# Fitting a Minibinder to a TIGR02444 Family Protein

The surface covered by this binder is built from helices of a TIGR02444 family protein from unclassified Aliiglaciecola. Segments far apart in the target's sequence meet here, presenting leucines and aromatic rings among charged side chains. The binder, 63 residues long, approaches with its second and third helices and the loop between them.

Target sequence: MNNKWLAEDFWQFSLFHYANSEVKRLALCLQNDYSLNVNLLLLCAFLDRHNRQLSVKQFIRLTKFIAQSVEEVEGIRKLRIEAKNPQPALYAQLLEQELQAEKAQQKQLIEFCNKTRLTKQAKSNFEHYLNSLEYQNNGDLKCILKQLAELICNNQTNPEI

Starting binder: MSEEEEFKKLEEEARRRLEESRRTGKPLSKEEAQSYFDRFVDLFIKYDVDPDDYFWILAQLFQ

Structure prediction before any mutation:
Amino acid sequence: MNNKWLAEDFWQFSLFHYANSEVKRLALCLQNDYSLNVNLLLLCAFLDRHNRQLSVKQFIRLTKFIAQSVEEVEGIRKLRIEAKNPQPALYAQLLEQELQAEKAQQKQLIEFCNKTRLTKQAKSNFEHYLNSLEYQNNGDLKCILKQLAELICNNQTNPEI
Amino acid sequence: MSEEEEFKKLEEEARRRLEESRRTGKPLSKEEAQSYFDRFVDLFIKYDVDPDDYFWILAQLFQ
């Protein structure tokens, strides 16, 4: 199946769900405690919403596909943190650049999905993403991912559809 | 006024303005968006707060 999603649709989906305080809390926990990528977490939910699925191998390829963008975002963030006290104008500029780089990363994620033959969803994309990671079985991580997936799924009432 | 109160007040003000923008279909001007952004940055510096908690509202300012 070929897909034609607009990156803007994924961005608006992300903003809608991330505004929910529990979604934000779980996503930041996964980022801070388990080094997971929040944009990939949001993509899992987005693909689940559309009944499409990436395989475990495709998640591995996707992670490599965005590796340079991940490094760029982290580099901007490091410079922003260093600028915080001595250079507040640079801090603000770098924060804006960081936000733009995050949005650009979402464009790359959608580009990958649009160039990839996805299958009809049989399992949650969160399960495939977890299985693409080289971490050992971690019951807490699996539980938090399940909670995040369920929270976004239950909050799918969109005013438009 | 405490850190929590200042952030909640600013966040609530910005959220109401963004909701008005969606309702009317008129985006914030670049100047107004920048003003909100700068006010948030001032609080991040003042209270040594990580902006990750506010990315969603910051991102909406520049749409």

Every structure and binding effect described here is predicted by computation, not measured. Each round mutates the baseline, the best binder so far, and its mutations are carried forward only if the variant ranks higher.

## The start of helix 3 and its neighbours

Round 1 makes Asp52Arg. The aspartate touches target Leu28, hydrogen-bonds to target Gln31 and lies near the similarly charged target Glu98. The variant ranks higher and becomes the baseline. Arginine rests against target Arg77, near target Arg80. Relief from the acidic neighbour may help, although the new neighbours are positive, so charge alone is a poor explanation.

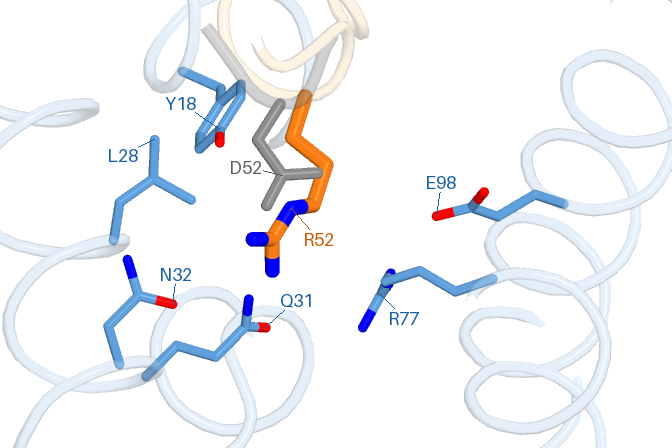
Asp52Arg, with the old side chain gray, the new one orange, and target residues including Gln31, Arg77 and Glu98 blue. The close-ups each come from a single predicted structure, whose polar contacts are dashed; some don't hold up in repeat predictions, and the text doesn't count them.

Round 2 tries Ile45Val/Pro51Ala/Arg52Asp. Isoleucine touches target Lys84, Pro88 and Tyr91, proline target Arg80 and Leu95, and arginine target Arg77. The combination is predicted to be harmful. Valine scarcely reaches its partners and alanine keeps only Leu95. Aspartate forms a salt bridge with Arg80 but again approaches target Glu98. Thinner packing and renewed repulsion may outweigh that bridge.

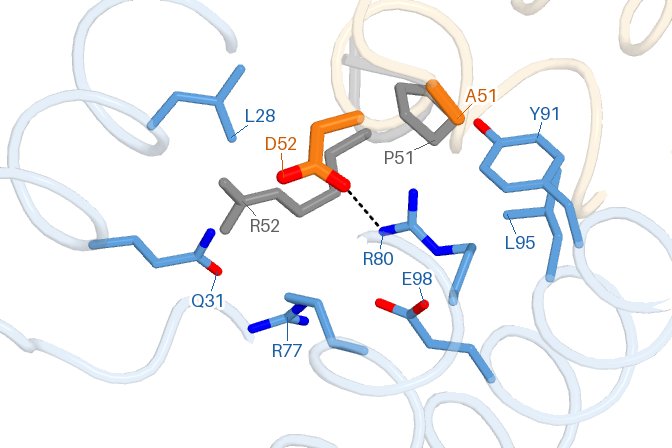
Arg52Asp and Pro51Ala near target Arg80, Leu95 and Glu98.

Round 3 introduces Arg22Glu/Phe37Met/Phe55Tyr. Binder Arg22 has no lasting contact, while Phe37 covers target Ala92, Leu95 and Glu96, and binder Phe55 covers target Leu95, Glu98 and Leu99. The rank hardly changes. Tyrosine hydrogen-bonds to Glu98 while methionine loses Ala92, so gains and losses may cancel.

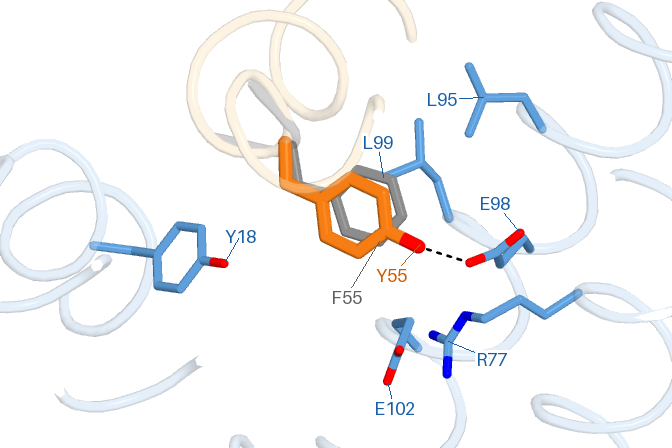
Phe55Tyr among target Tyr18, Glu98 and Glu102.

Round 4 makes Val41Glu/Ile45Glu/Asp53Glu. Valine touches target Tyr91 and Ala92, isoleucine meets target Lys84, Pro88 and Tyr91, and aspartate has a backbone hydrogen bond with target Lys24. The variant ranks far lower. The binder shifts, position 45 disengages, and position 53 moves against target Leu28. Charged groups probably suit the nonpolar patch around Tyr91 poorly, since burying them means stripping away water.

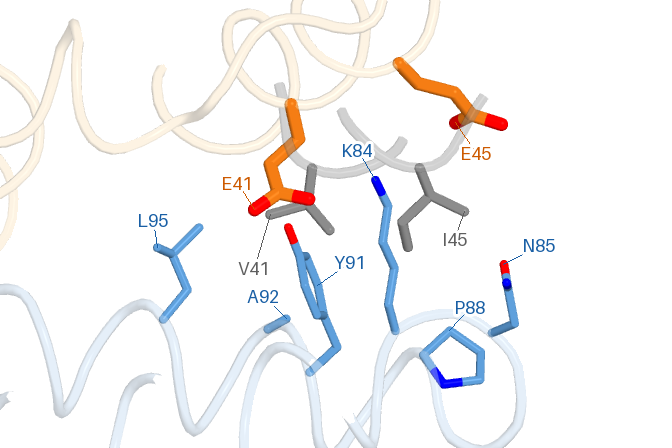
Val41Glu and Ile45Glu facing target Pro88, Tyr91 and Ala92.

## Along helices 2 and 3

Round 5 tries Pro51Ala/Gln60His/Phe62Ile. Proline touches target Arg80 and Leu95, glutamine grazes target Leu15, and phenylalanine has no stable partner. Superior by the score, this becomes the baseline. Alanine retains Leu95, histidine meets target Leu15 and Ile161, and isoleucine reaches target Glu96, Leu99 and Gln100. Added packing near the binder's C-terminus is a plausible cause, though no mutation is tested alone.

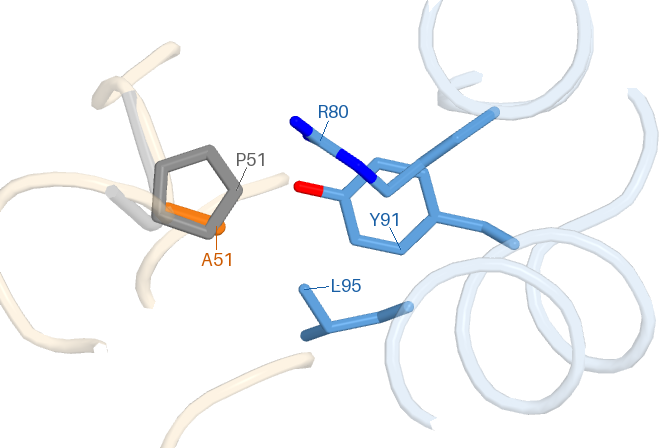
Pro51Ala beside target Arg80, Tyr91 and Leu95.

In round 6, Phe55Arg replaces the ring lying on target Leu95, Glu98 and Leu99. The mutation is predicted to be harmful. Arginine touches target Tyr18 and pairs with target Glu102, but leaves the leucines and approaches positive target Arg77. A salt bridge apparently cannot repay those costs.

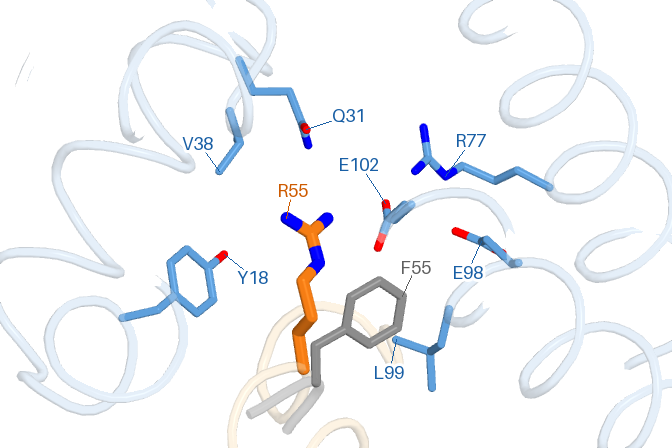
Phe55Arg among target Tyr18, Arg77 and Glu102.

Round 7 introduces Asp48Glu/Arg52Gln/Phe55Trp. Aspartate forms a salt bridge with target Lys84, arginine contacts target Tyr18, Leu28 and Arg77, and phenylalanine covers target Leu95, Glu98 and Leu99. The result ranks lower. Glutamine adds a hydrogen bond to target Gln31, but glutamate loses the bridge and tryptophan turns from Leu95 toward target Trp11, Leu15 and Tyr18. Either loss could matter.

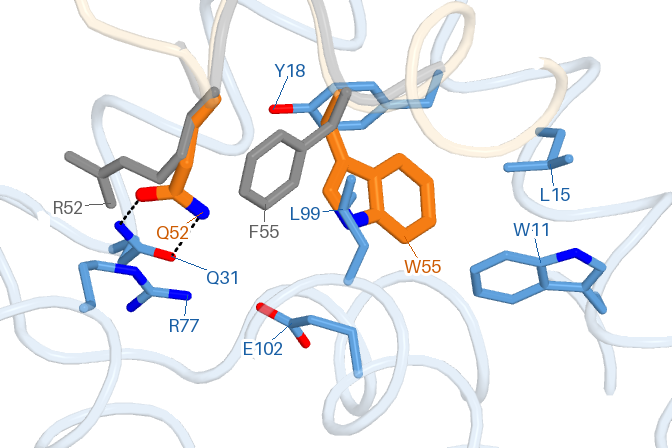
Arg52Gln and Phe55Trp with target Trp11, Tyr18 and Gln31.

Round 8 makes Leu18Lys/Val41Leu/Ile45Tyr. The original residues respectively brush target Ile161, cover target Tyr91 and Ala92, and touch target Pro88. The variant is far inferior by the score. Tyrosine hydrogen-bonds to the backbone of target Lys84, but position 41 loses Ala92 and binder Phe44 leaves target Leu95. The larger side chains may keep helix 2 from settling.

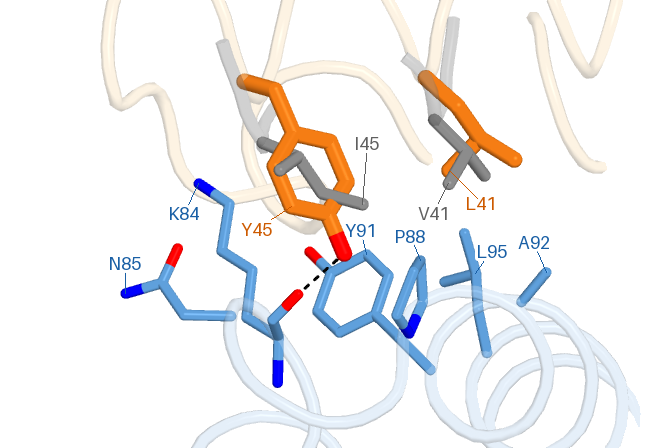
Ile45Tyr and Val41Leu against target Lys84, Pro88 and Tyr91.

Round 9 tries Phe44Leu/Trp56His/Ala59Gly. Phenylalanine lies on target Tyr91 and Leu95, tryptophan on target Tyr18 and Ala19, and alanine on target Trp11 and Leu15. The set is predicted to be helpful and becomes the baseline. Leucine keeps only its position's backbone hydrogen bond with target Lys84. Histidine retains tryptophan's partners and hydrogen-bonds to target Lys24, while glycine makes a backbone hydrogen bond with Trp11. Smaller residues may let helix 3 sit closer.

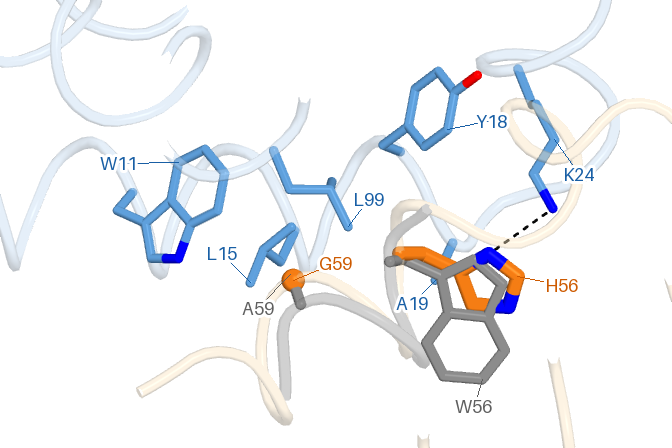
Trp56His and Ala59Gly near target Trp11, Tyr18 and Lys24.

## The connecting loop and its flanks

In round 10, Asp53His changes a residue with a backbone hydrogen bond to target Lys24. It is predicted to be harmless but brings no gain. The bond persists and histidine also touches target Leu28, suggesting that this side chain matters little.

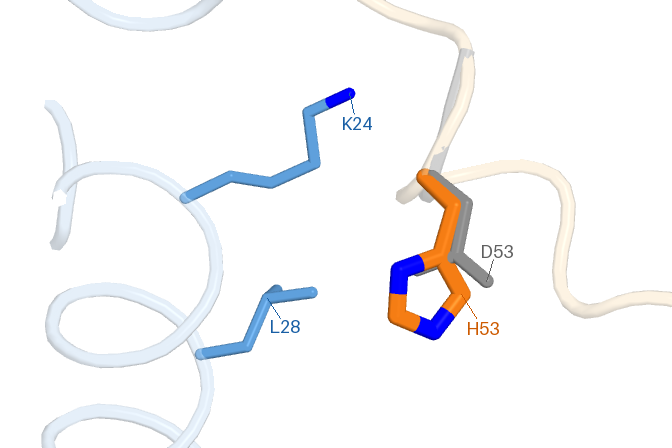
Asp53His beside target Lys24 and Leu28.

Round 11 makes Ile45Leu, where isoleucine rests on target Pro88 and Tyr91. The variant ranks about level with the baseline. Leucine keeps both partners and adds target Lys84, so a similarly sized hydrocarbon seems to serve equally well.

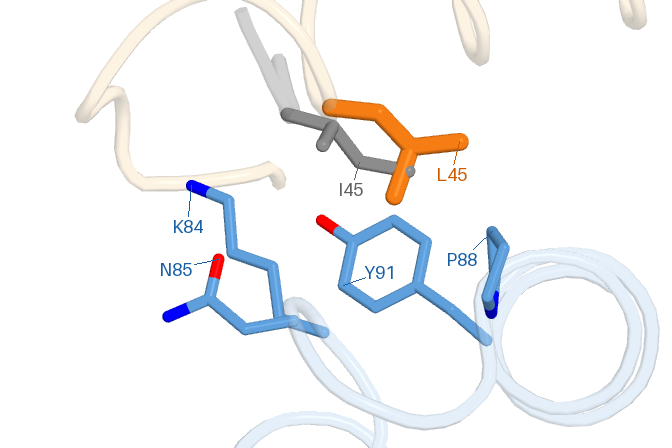
Ile45Leu against target Lys84, Pro88 and Tyr91.

Round 12 introduces Ala51Arg/Arg52Ala/Phe55Tyr. Alanine touches target Leu95; arginine contacts target Tyr18, Leu28, Gln31, Asn32 and Arg77; phenylalanine covers target Tyr18, Leu95, Glu98 and Leu99. This design ranks far lower. The new arginine pairs with target Glu98 and Glu102 but nears target Arg77 and Arg80. Position 52 almost disengages, and tyrosine leaves Leu95 while bonding to Glu102. Lost contacts and repulsion probably outweigh the gains.

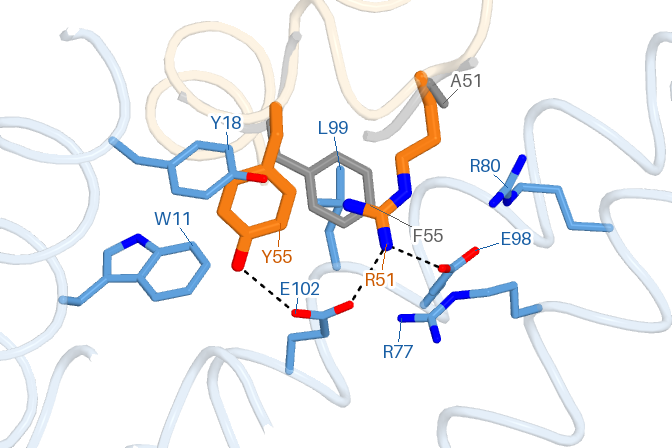
Phe55Tyr and Ala51Arg among target Arg77, Arg80, Glu98 and Glu102.

Round 13 tries Leu44Met/Ile45Phe/Val49His. Leucine and valine make backbone hydrogen bonds with target Lys84, and isoleucine touches target Pro88 and Tyr91. Together the mutations are predicted to be very harmful. Histidine keeps its bond, methionine does not, and phenylalanine spreads onto target Lys84 and Asn85. Extra bulk may distort the end of helix 2.

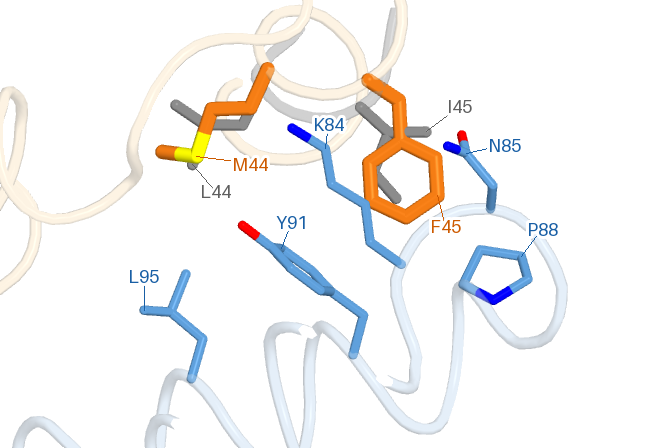
Ile45Phe and Leu44Met near target Lys84, Asn85 and Tyr91.

Round 14 makes Arg52Glu/Asp53Glu/Leu58Ile. Arginine hydrogen-bonds to target Gln31 and Asn32 beside target Arg77, aspartate has its backbone bond with target Lys24, and leucine skims target Leu95 and Leu99. The rank is essentially unchanged. Binder Glu52 loses Asn32 but forms a salt bridge with Arg77, the Lys24 bond survives, and isoleucine engages both leucines. Packing lost at binder Phe37 and Phe55 may offset the gains.

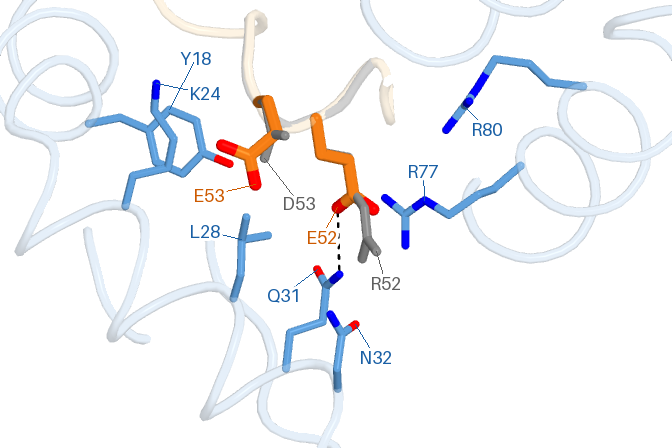
Arg52Glu and Asp53Glu with target Lys24, Gln31 and Arg77.

Round 15 introduces Leu44Pro/Asp48Asn/Leu58Met. The first two positions hold target Lys84 by a backbone hydrogen bond and a salt bridge, and the third skims target Leu95 and Leu99. The variant is far inferior by the score. It cannot be placed reliably on the target, so its contacts are unknown. Proline may disrupt helix 2, and asparagine lacks the charge for a salt bridge.

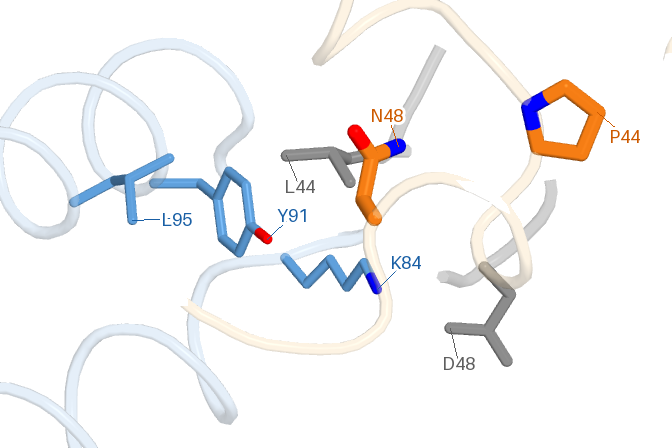
Asp48Asn and Leu44Pro, overlaid on the baseline's pose, near target Lys84, Tyr91 and Leu95.

## The surface around target Tyr18 and Leu99

In round 16, Phe55Tyr adds a hydroxyl to the ring covering target Tyr18, Leu95, Glu98 and Leu99. The mutation is predicted to be harmless, with no clear benefit. Tyrosine hydrogen-bonds to Glu98 and keeps the other partners. The new bond may merely replace bonds to water.

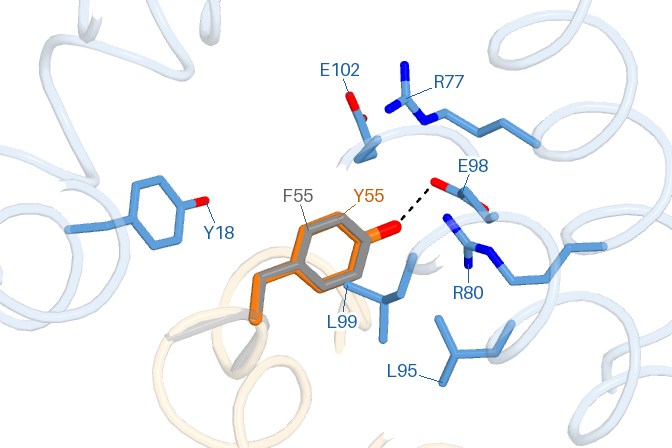
Phe55Tyr among target Tyr18, Leu95, Glu98 and Leu99.

Round 17 tries Leu44Asp/Ala51Arg/Ile62Trp. Leucine has its backbone bond with target Lys84, alanine touches target Leu95, and isoleucine meets target Leu99 and Gln100. The result ranks far lower. Tryptophan adds target Glu96, but aspartate trades Lys84 for target Tyr91, arginine leaves Leu95, and binder Arg52 loses target Tyr18, Leu28 and Asn32. Disruption on both sides of the connecting loop seems the likeliest cause.

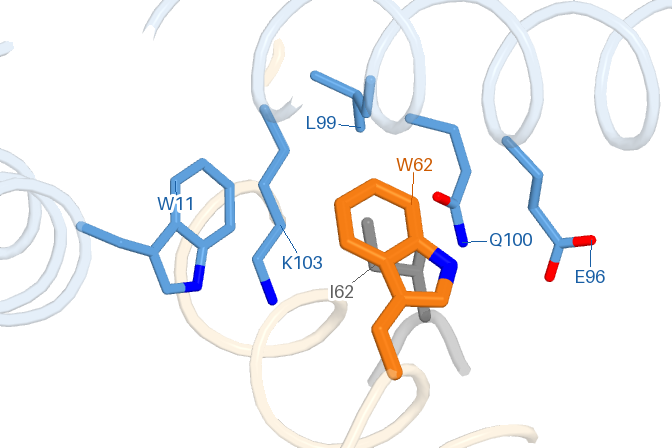
Ile62Trp beside target Glu96, Leu99 and Gln100.

Round 18 makes Arg52Gln/Phe55Met/Gly59Pro. Arginine's partners include target Gln31 and Asn32, phenylalanine covers target Tyr18, Leu95, Glu98 and Leu99, and glycine bonds to target Trp11. The set is predicted to be strongly harmful. Glutamine loses Asn32, methionine keeps only Leu95, and proline touches target Trp11 and Leu15 without the backbone bond. Reduced packing and strain in helix 3 could both contribute.

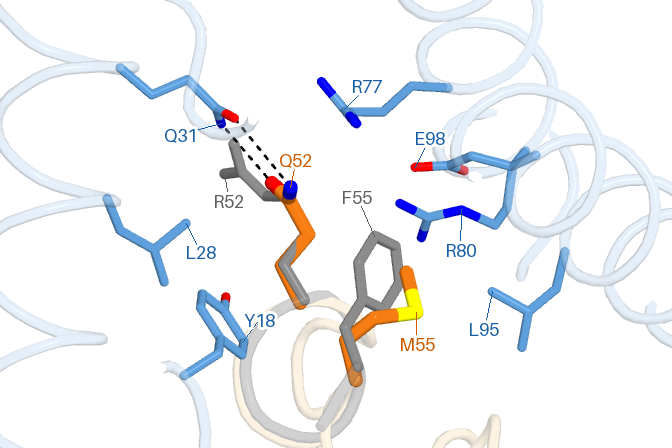
Arg52Gln and Phe55Met near target Tyr18, Gln31 and Leu95.

Round 19 introduces Leu44Ile/Asp48Gly/His56Tyr. Leucine and aspartate hold target Lys84, while histidine contacts target Tyr18, Ala19 and Lys24. By the score, the variant is far inferior. Isoleucine meets target Tyr91, and tyrosine reaches a site including target Trp11, Val38, Asn39 and Leu42. Positions 44 and 48 lose their bonds to Lys84, and binder Gly59 its bond to Trp11, which probably costs more than the new contacts return.

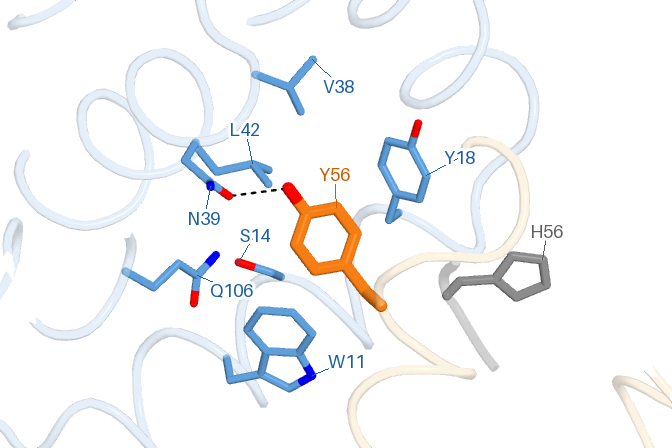
His56Tyr among target Trp11, Val38, Asn39 and Leu42.

## The whole interface

The best design comes from round 9 and ranks far higher than the starting binder. It carries Phe44Leu/Pro51Ala/Asp52Arg/Trp56His/Ala59Gly/Gln60His/Phe62Ile, accumulated in rounds 1, 5 and 9.

Final binder: MSEEEEFKKLEEEARRRLEESRRTGKPLSKEEAQSYFDRFVDLLIKYDVDARDYFHILGHLIQ

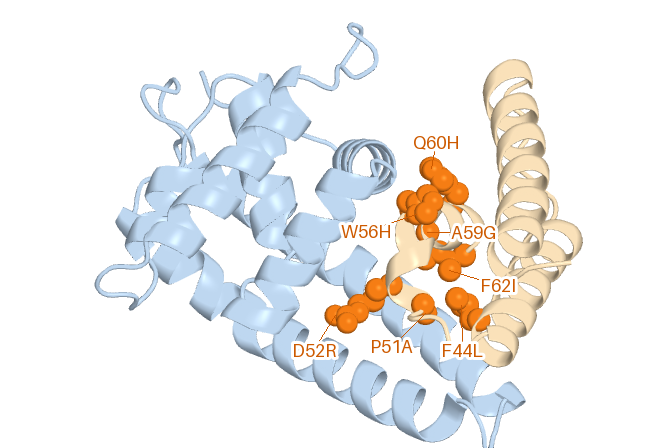
The final complex, with the target pale blue, the binder pale orange and side chains that differ from the start as orange spheres.

The predictions favor a nonpolar centre over target Leu95 and Leu99, supplied by binder Phe37, Ala51, Ile62 and a phenylalanine or tyrosine at position 55. Against target Pro88, Tyr91 and Ala92, they favor modest aliphatic residues: valine at binder position 41 and isoleucine or leucine at 45. Target Lys84 is best held by binder Asp48 and backbone hydrogen bonds from positions 44 and 49.

On helix 3, they favor a long polar side chain at 52, with arginine above aspartate and glutamate tolerated in one combination, while position 53 is permissive. Histidines at 56 and 60 and glycine at 59 suit the target's N-terminal helices, although each arrives with other mutations.

The predictions disfavor arginine at 55 and, on the evidence of combined mutations, acidic or bulkier residues at 41 and 45, arginine at 51, replacement of binder Asp48, and proline at 44 or 59. Added salt bridges or contacts generally fail to make up for disturbing the nonpolar centre or the hold on target Lys84.